User: The target is a carboxymuconolactone decarboxylase family protein from Archaea: MRDAACGGVPFRHPERMGKTNYHHSDTPSMVGAEEMRQEIERRLHKQEGFYGFQPFLAQFLSEYPDLFLPYTELSGRLLLEPRHLSLKEMELASVAASAALGSEHCLNVHIPQARKVGASKEEIVEAVMVGCLMAMTKGQSIAFRKLSELE

The starting design is a 93-residue minibinder: GYTEEDIDEFSARTNQLLDESAALREKAEAAVKKDPGNKEAAAKAEEMRKIGEELSNIYAELNRIKEEGIDEEGQKKLAEIEGILEKIAEILQ

In silico complex, binder last:
């Protein structure tokens, strides 16, 4: 399986820059830091169970808890726990958005996921076409408005 | 009656069944690719696809019930869902 995470540029381990000094007022307690680490791992585990692999962006952001937690709160509620769209409808919307953005890595994630949750080939083709059509009309609208302005 | 812990269990069960139906669908589709005239494999692939679709709807319904709270209507829906998940599990065996 050649699945890639959404945004799946190969991960490069950044070299660590020197050590940092902690201020007690700015440093979480060892209990609070442990609870945060456990929550981060719980959210990563939930994602991995849902997709069958660990998405790159969540893994990367897990090193930045103040960004990771609100980010995964939104993405989890939306993509992992949709209330109004079915999983199929949500994955087809993700496919359309990914196609409009031209994101190969997101398509590598969401097309297989859409199939898993019951989308037909024909439904996936239509979602891709909708995304591509929206991208095309955006460019046309901008260009033709500018052309018209020469008058 | 059913609790939020039951909803979480049903959601996990639904995701497990999604994985199972997806694997069976992939296998059937591979058989159709090898032999496009294999009507039995094609019918199996479509059956598994439909099960995935039903499970995806159930998953969203479970999330909605959890958010809205388990009232009398929610209790009835959860009983229905439990029965559907059991039936699907039997089909996938």
């Amino acid at each position: 399986m050649r699945d890639a995470a959404c945004g799946g540029v190969p991960f490069r381990h950044p070299e660590r820059m020197g050590k940092t000094n902690y201020h007690h007022s700015d440093t979480p307690s060892m209990v609070g830091a442990e609870e945060m680490r456990q929550e981060i791992e719980r959210r990563l585990h939930k994602q991995e169970g849902f997709y069958g692999f660990q998405p790159f962006l969540a893994q990367f952001l897990s090193e930045y808890p103040d960004l990771f937690l609100p980010y995964t709160e939104l993405s989890g509620r939306l993509l992992l726990e949709p209330r109004h769209l079915s999983l199929k409808e949500m994955e087809l919307a993700s496919v359309a958005a990914s196609a409009a953005l031209g994101s190969e890595h997101c398509l590598n994630v969401h097309i297989p996921q859409a199939r898993k949750v019951g989308a037909s080939k024909e439904e996936i083709v239509e979602a891709v076409m909708v995304g591509c059509l929206m991208a095309m009309t955006k460019g046309q609208s901008i260009a033709f408005r500018k052309l018209s302005e020469l008058e | 009656g059913y609790t939020e812990e039951d909803i979480d269990e049903f959601s996990a069960r639904t995701n497990q069944l999604l994985d199972e139906s997806a694997a069976l669908r992939e296998k059937a589709e591979a058989a159709v690719k090898k032999d496009p005239g294999n009507k039995e494999a094609a019918a199996k692939a479509e059956e598994m696809r439909k099960i995935g679709e039903e499970l995806s709807n159930i998953y969203a319904e479970l999330n909605r019930i959890k958010e809205e709270g388990i009232d009398e209507e929610g209790q009835k829906k959860l009983a229905e869902i439990e029965g559907i998940l059991e039936k699907i599990a039997e089909i996938l065996q």

Where do they meet?

Model: The binder's first helix lies against target Arg115, Lys116 and Val117. Its second helix runs from the target's Gly118–Ser120 loop, past Leu87 and Lys88, to the Glu81–Ser86 loop. All structures and binding effects here are inferred by computation, not observed.

User: In the first helix, Arg25 hydrogen-bonds to the backbone of target Arg115 and Ala119; in the second, Glu67 salt-bridges target Arg83. Does isoleucine in place of Arg25, with glutamine in place of Glu67, improve recognition?

Model: No, predicted recognition worsens, and no reliable bound arrangement emerges. Isoleucine's side chain cannot hydrogen-bond and glutamine lacks a charge, so either swap could be responsible. The starting design remains the parent, the design each trial builds on.

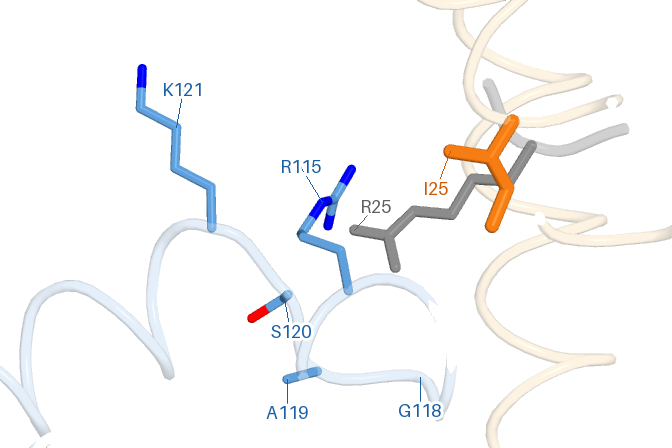
Isoleucine (orange) in place of Arg25 (gray), with target residues including Arg115 and Ala119 in blue. Each close-up shows one of several predicted models, with close polar atoms joined by dashes; the text follows the consensus of the predictions, so the two can differ.

User: Leu18, in the first helix, rests against target Val117. Would glutamine in its place disrupt binding?

Model: Yes, binding is predicted to weaken. The binder's placement becomes uncertain, perhaps because a polar amide is a poor partner for valine's hydrophobic side chain.

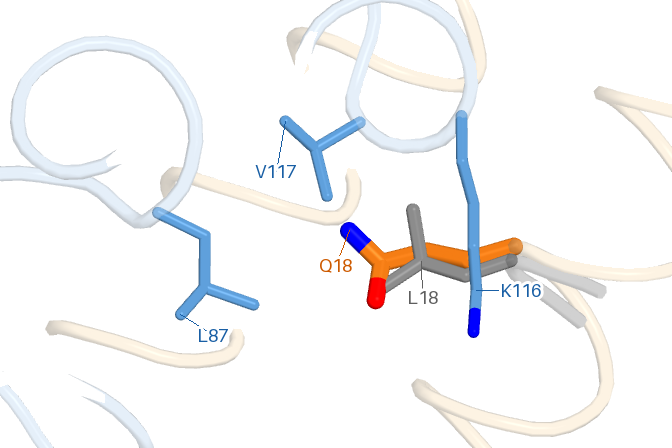
Glutamine in place of Leu18, with target Leu87, Lys116 and Val117.

User: Ala60, in the second helix, only grazes target Pro82, Arg83, Leu85 and Ser86. Could aspartate in its place, together with glutamine in place of Leu18, boost affinity?

Model: No, the pair is expected to reduce it, and yields no dependable pose. The glutamine already hurts alone, so aspartate's own effect is unclear.

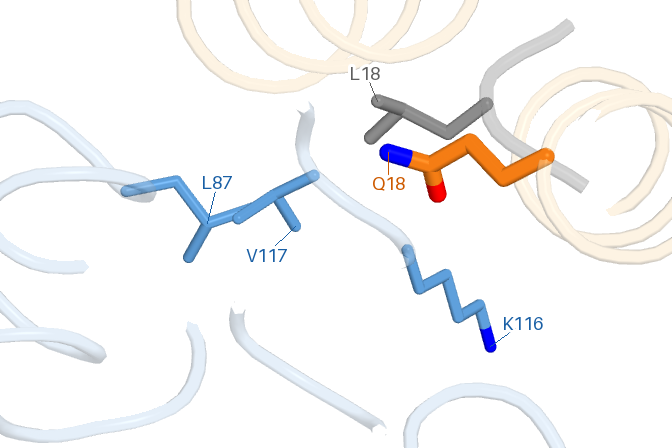
Glutamine in place of Leu18 in the double swap, with target Leu87, Lys116 and Val117.

User: Glu29, in the first helix, pairs with target Arg115. Glu53, in the second, pairs with target Lys88 but sits near the like-charged Glu123. Any binding penalty from tryptophan in place of both Glu29 and Glu53?

Model: Yes, a predicted penalty, with no trustworthy placement. Losing the salt bridges or adding bulky rings could explain it.

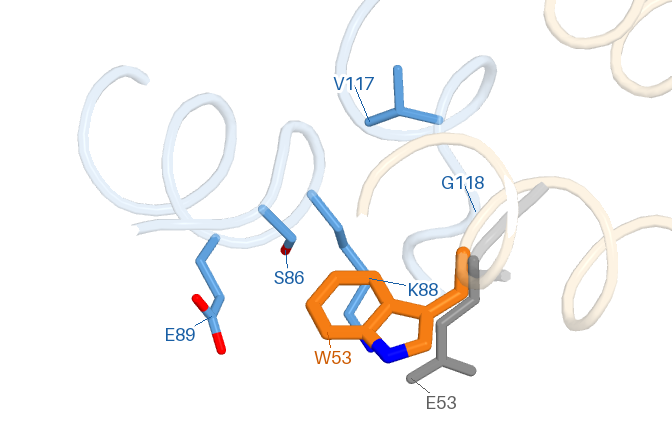
Tryptophan in place of Glu53, overlaid on the parent's pose, with target Lys88, Glu89 and Val117.

User: How does threonine in place of Ala60, which skims the target's loop around Leu85, affect recognition?

Model: Predicted recognition improves greatly. Thr60 nestles against target Arg83, His84, Leu85 and Ser86, and hydrogen-bonds to the backbone of Leu85 and Leu87. Its small branched side chain probably fills spare room while offering the backbone a hydroxyl partner. This becomes the parent.

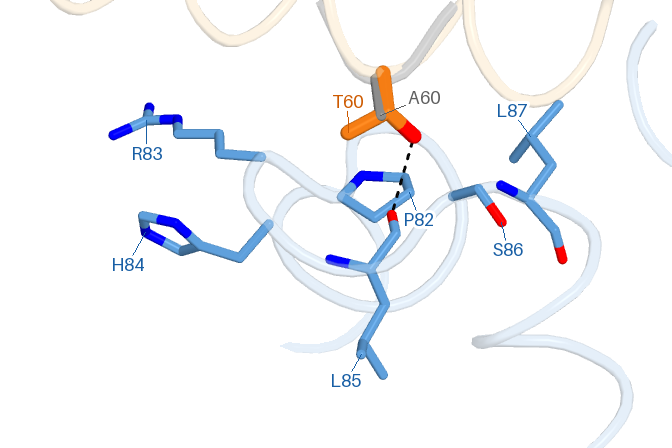
Threonine in place of Ala60, with target Pro82 through Leu87.

User: Asn63, in the second helix, touches target Glu81 and Arg83 and hydrogen-bonds to Pro82's backbone. Any binding benefit from glutamine in its place?

Model: None; it is a predicted liability. Gln63 keeps only the Glu81 contact. The extra carbon probably carries the amide beyond its backbone partner.

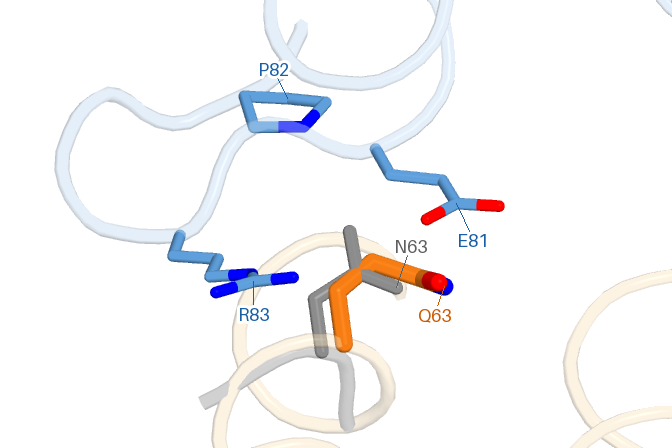
Glutamine in place of Asn63, with target Glu81, Pro82 and Arg83.

User: Does glutamine in place of Arg25, which bonds to the backbone of target Arg115 and Ala119, improve recognition?

Model: No, computed recognition is far worse. Gln25 only brushes Arg115, and both bonds disappear. Arginine's reach and hydrogen-bond donors apparently outweigh the cost of sitting near another positive charge.

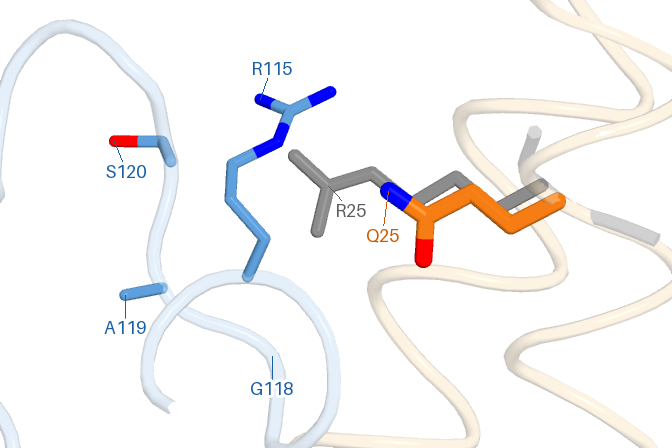
Glutamine in place of Arg25, with target Arg115 and Ala119.

User: Asn15, in the first helix, has no consistent target contact, while Glu67 pairs with target Arg83. Would leucine in place of Asn15 and alanine in place of Glu67 disrupt binding?

Model: No, they enhance predicted binding. Leu15 meets target Phe50, and Ala67 still touches Arg83 without the salt bridge. The new hydrophobic contact is a plausible reason, though neither swap is tested alone. Both join Thr60 in the parent.

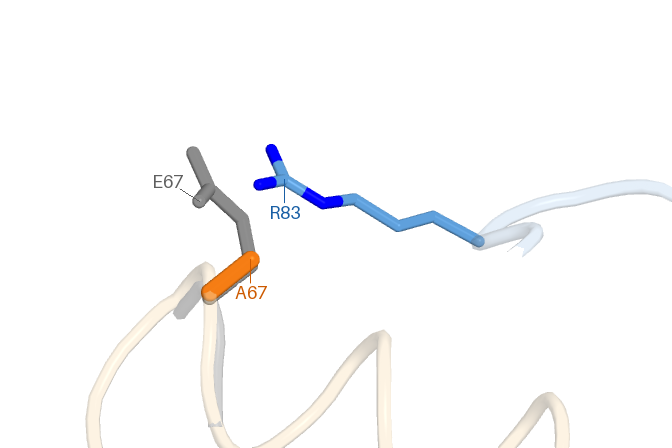
Alanine in place of Glu67, with target Arg83.

User: Could phenylalanine in place of Asn63, the hydrogen-bond partner of target Pro82, boost affinity?

Model: No, modelled affinity falls. Phe63 touches only target Glu81, although binder Tyr59 gains contact with target Phe50. As with glutamine, the backbone bond and Arg83 contact vanish, suggesting that this loop suits asparagine's short amide.

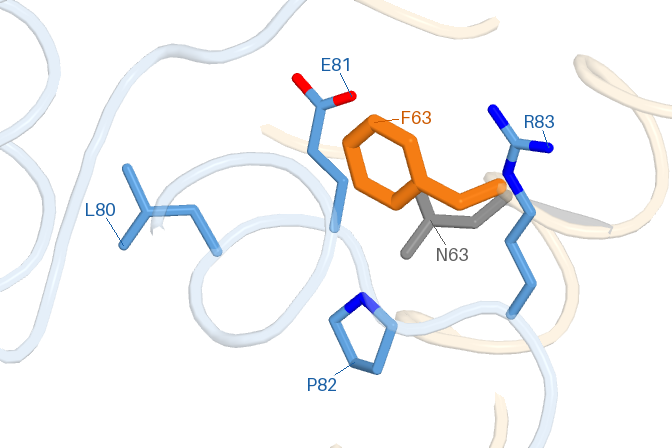
Phenylalanine in place of Asn63, with target Leu80 through Arg83.

User: Gly52, in the second helix, scarcely reaches target Val117 and Gly118. Any binding penalty from lysine in its place?

Model: Yes, a large predicted penalty, and the binder finds no convincing pose. A long, charged side chain may not fit so close to the target.

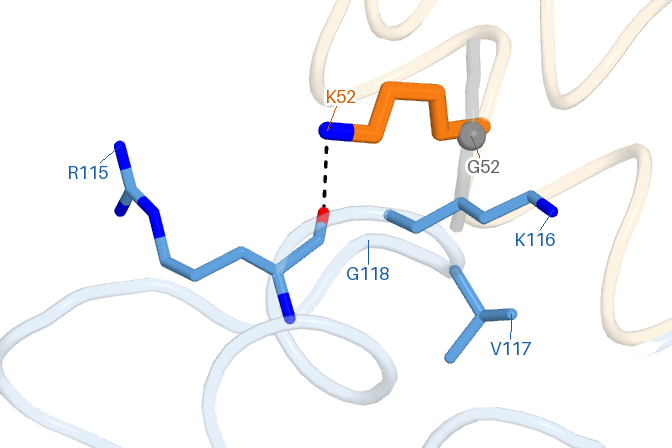
Lysine in place of Gly52, with target Arg115 through Gly118.

User: What does alanine in place of Gly52 do to recognition, at that same glancing contact?

Model: Predicted recognition improves. Ala52 settles against target Val117. A methyl group seems to fill a gap too tight for lysine, and may also steady the helix. The parent now includes Ala52.

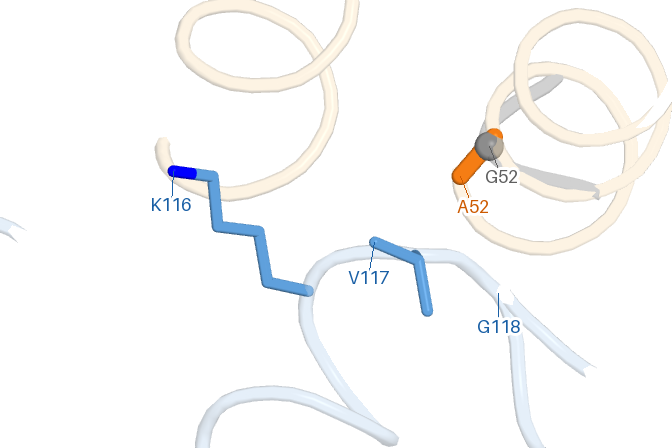
Alanine in place of Gly52, with target Lys116, Val117 and Gly118.

User: Asp19, in the first helix, salt-bridges target Lys116, and Arg25 holds the target's backbone. Any binding benefit from tryptophan in place of Asp19 plus aspartate in place of Arg25?

Model: None; the pair is a computed liability. Trp19 contacts target Phe50 and Val117, and Asp25 pairs with target Arg115. However, the original salt bridge and backbone bonds go, as does the packing by binder Leu15 and Ala52. Those losses probably outweigh the gains.

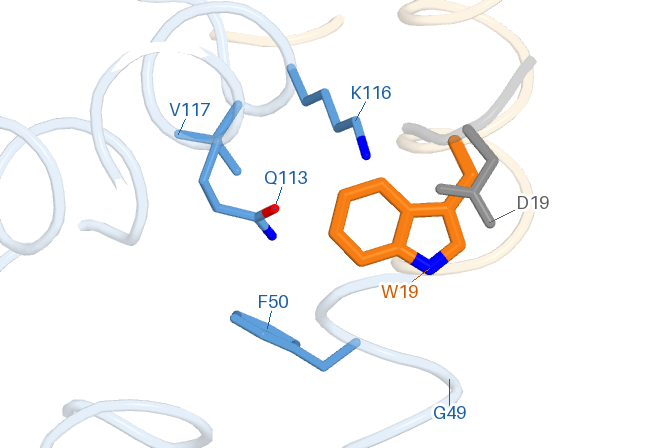
Tryptophan in place of Asp19, with target Phe50, Lys116 and Val117.

User: Glu29 salt-bridges target Arg115. Does arginine in its place improve recognition?

Model: No, predicted recognition worsens. Arg29 puts a positive charge beside Arg115, likely turning attraction into repulsion. Binder Glu26 picks up a bridge to Arg115, apparently without fully compensating.

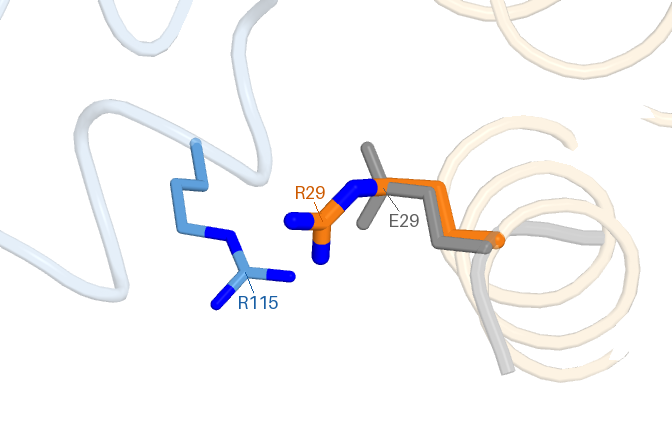
Arginine in place of Glu29, with target Arg115.

User: Arg64, in the second helix, hydrogen-bonds to the backbone of target Arg83. Would histidine in its place disrupt binding?

Model: No, modelled binding looks about the same. His64 only skims target Arg83 and His84, so the lost bond may contribute little. The parent keeps Arg64.

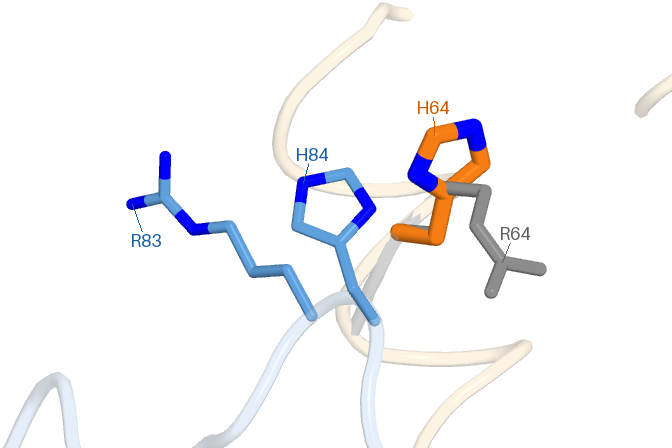
Histidine in place of Arg64, with target Arg83 and His84.

User: Arg25 bonds to the target's backbone, and Glu53 pairs with target Lys88. Could glutamate in place of Arg25 and glycine in place of Glu53 boost affinity?

Model: No, expected affinity drops. Glu25 hardly reaches target Arg115, Gly53 merely grazes target Val117 and Gly118, and binder Arg49 loses its packing against target Ala119. The missing backbone bonds and salt bridge may both matter.

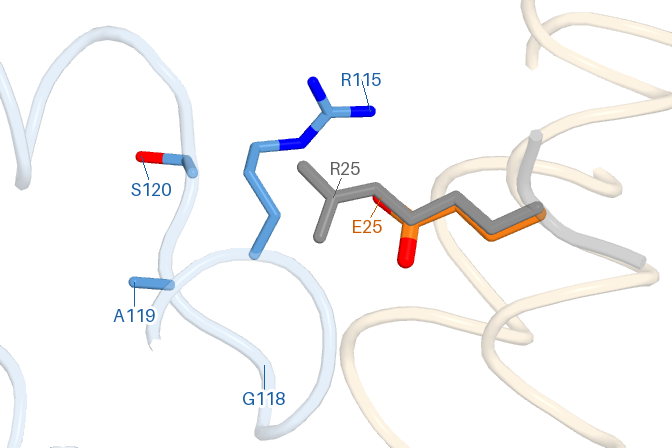
Glutamate in place of Arg25, with target Arg115 and Ala119.

User: Any binding penalty from aspartate in place of Glu29, the salt-bridge partner of target Arg115?

Model: None predicted, and no bonus either. Asp29 keeps the bridge, suggesting that charge matters more than length here. The parent keeps Glu29.

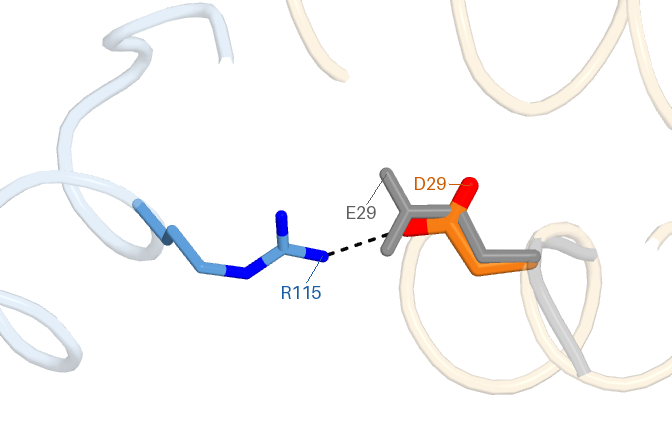
Aspartate in place of Glu29, with target Arg115.

User: Which design is best overall, and what does this target want?

Model: The best carries Leu15, Ala52, Thr60 and Ala67, and is predicted to bind far better than the start: GYTEEDIDEFSARTLQLLDESAALREKAEAAVKKDPGNKEAAAKAEEMRKIAEELSNIYTELNRIKAEGIDEEGQKKLAEIEGILEKIAEILQ

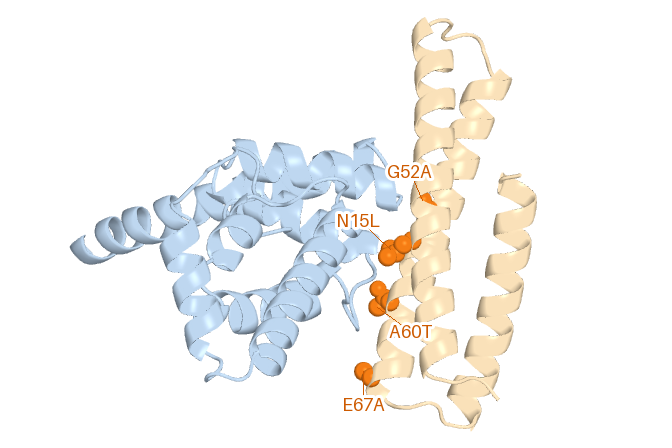
The final complex, with the target pale blue, the binder pale orange and the changed side chains as orange spheres.

On the binder's second helix, the predictions favor compact side chains: alanine at 52 against target Val117, and threonine at 60 and asparagine at 63 bonding to the backbone of target Leu85 and Pro82. Binder Arg49, Glu53, Ser56 and Tyr59 also line the interface, though none is tested alone, while position 64 tolerates histidine.

On the first helix, they favor leucine at 18 against target Val117, arginine at 25 for backbone bonds, and either acidic residue at 29 facing target Arg115. Leucine at 15, against target Phe50, is favored in combination with alanine at 67.

They argue against lysine's bulk at 52, longer side chains at 63, a polar amide at 18, positive charge at 29, and giving up Arg25 merely because a like charge sits nearby.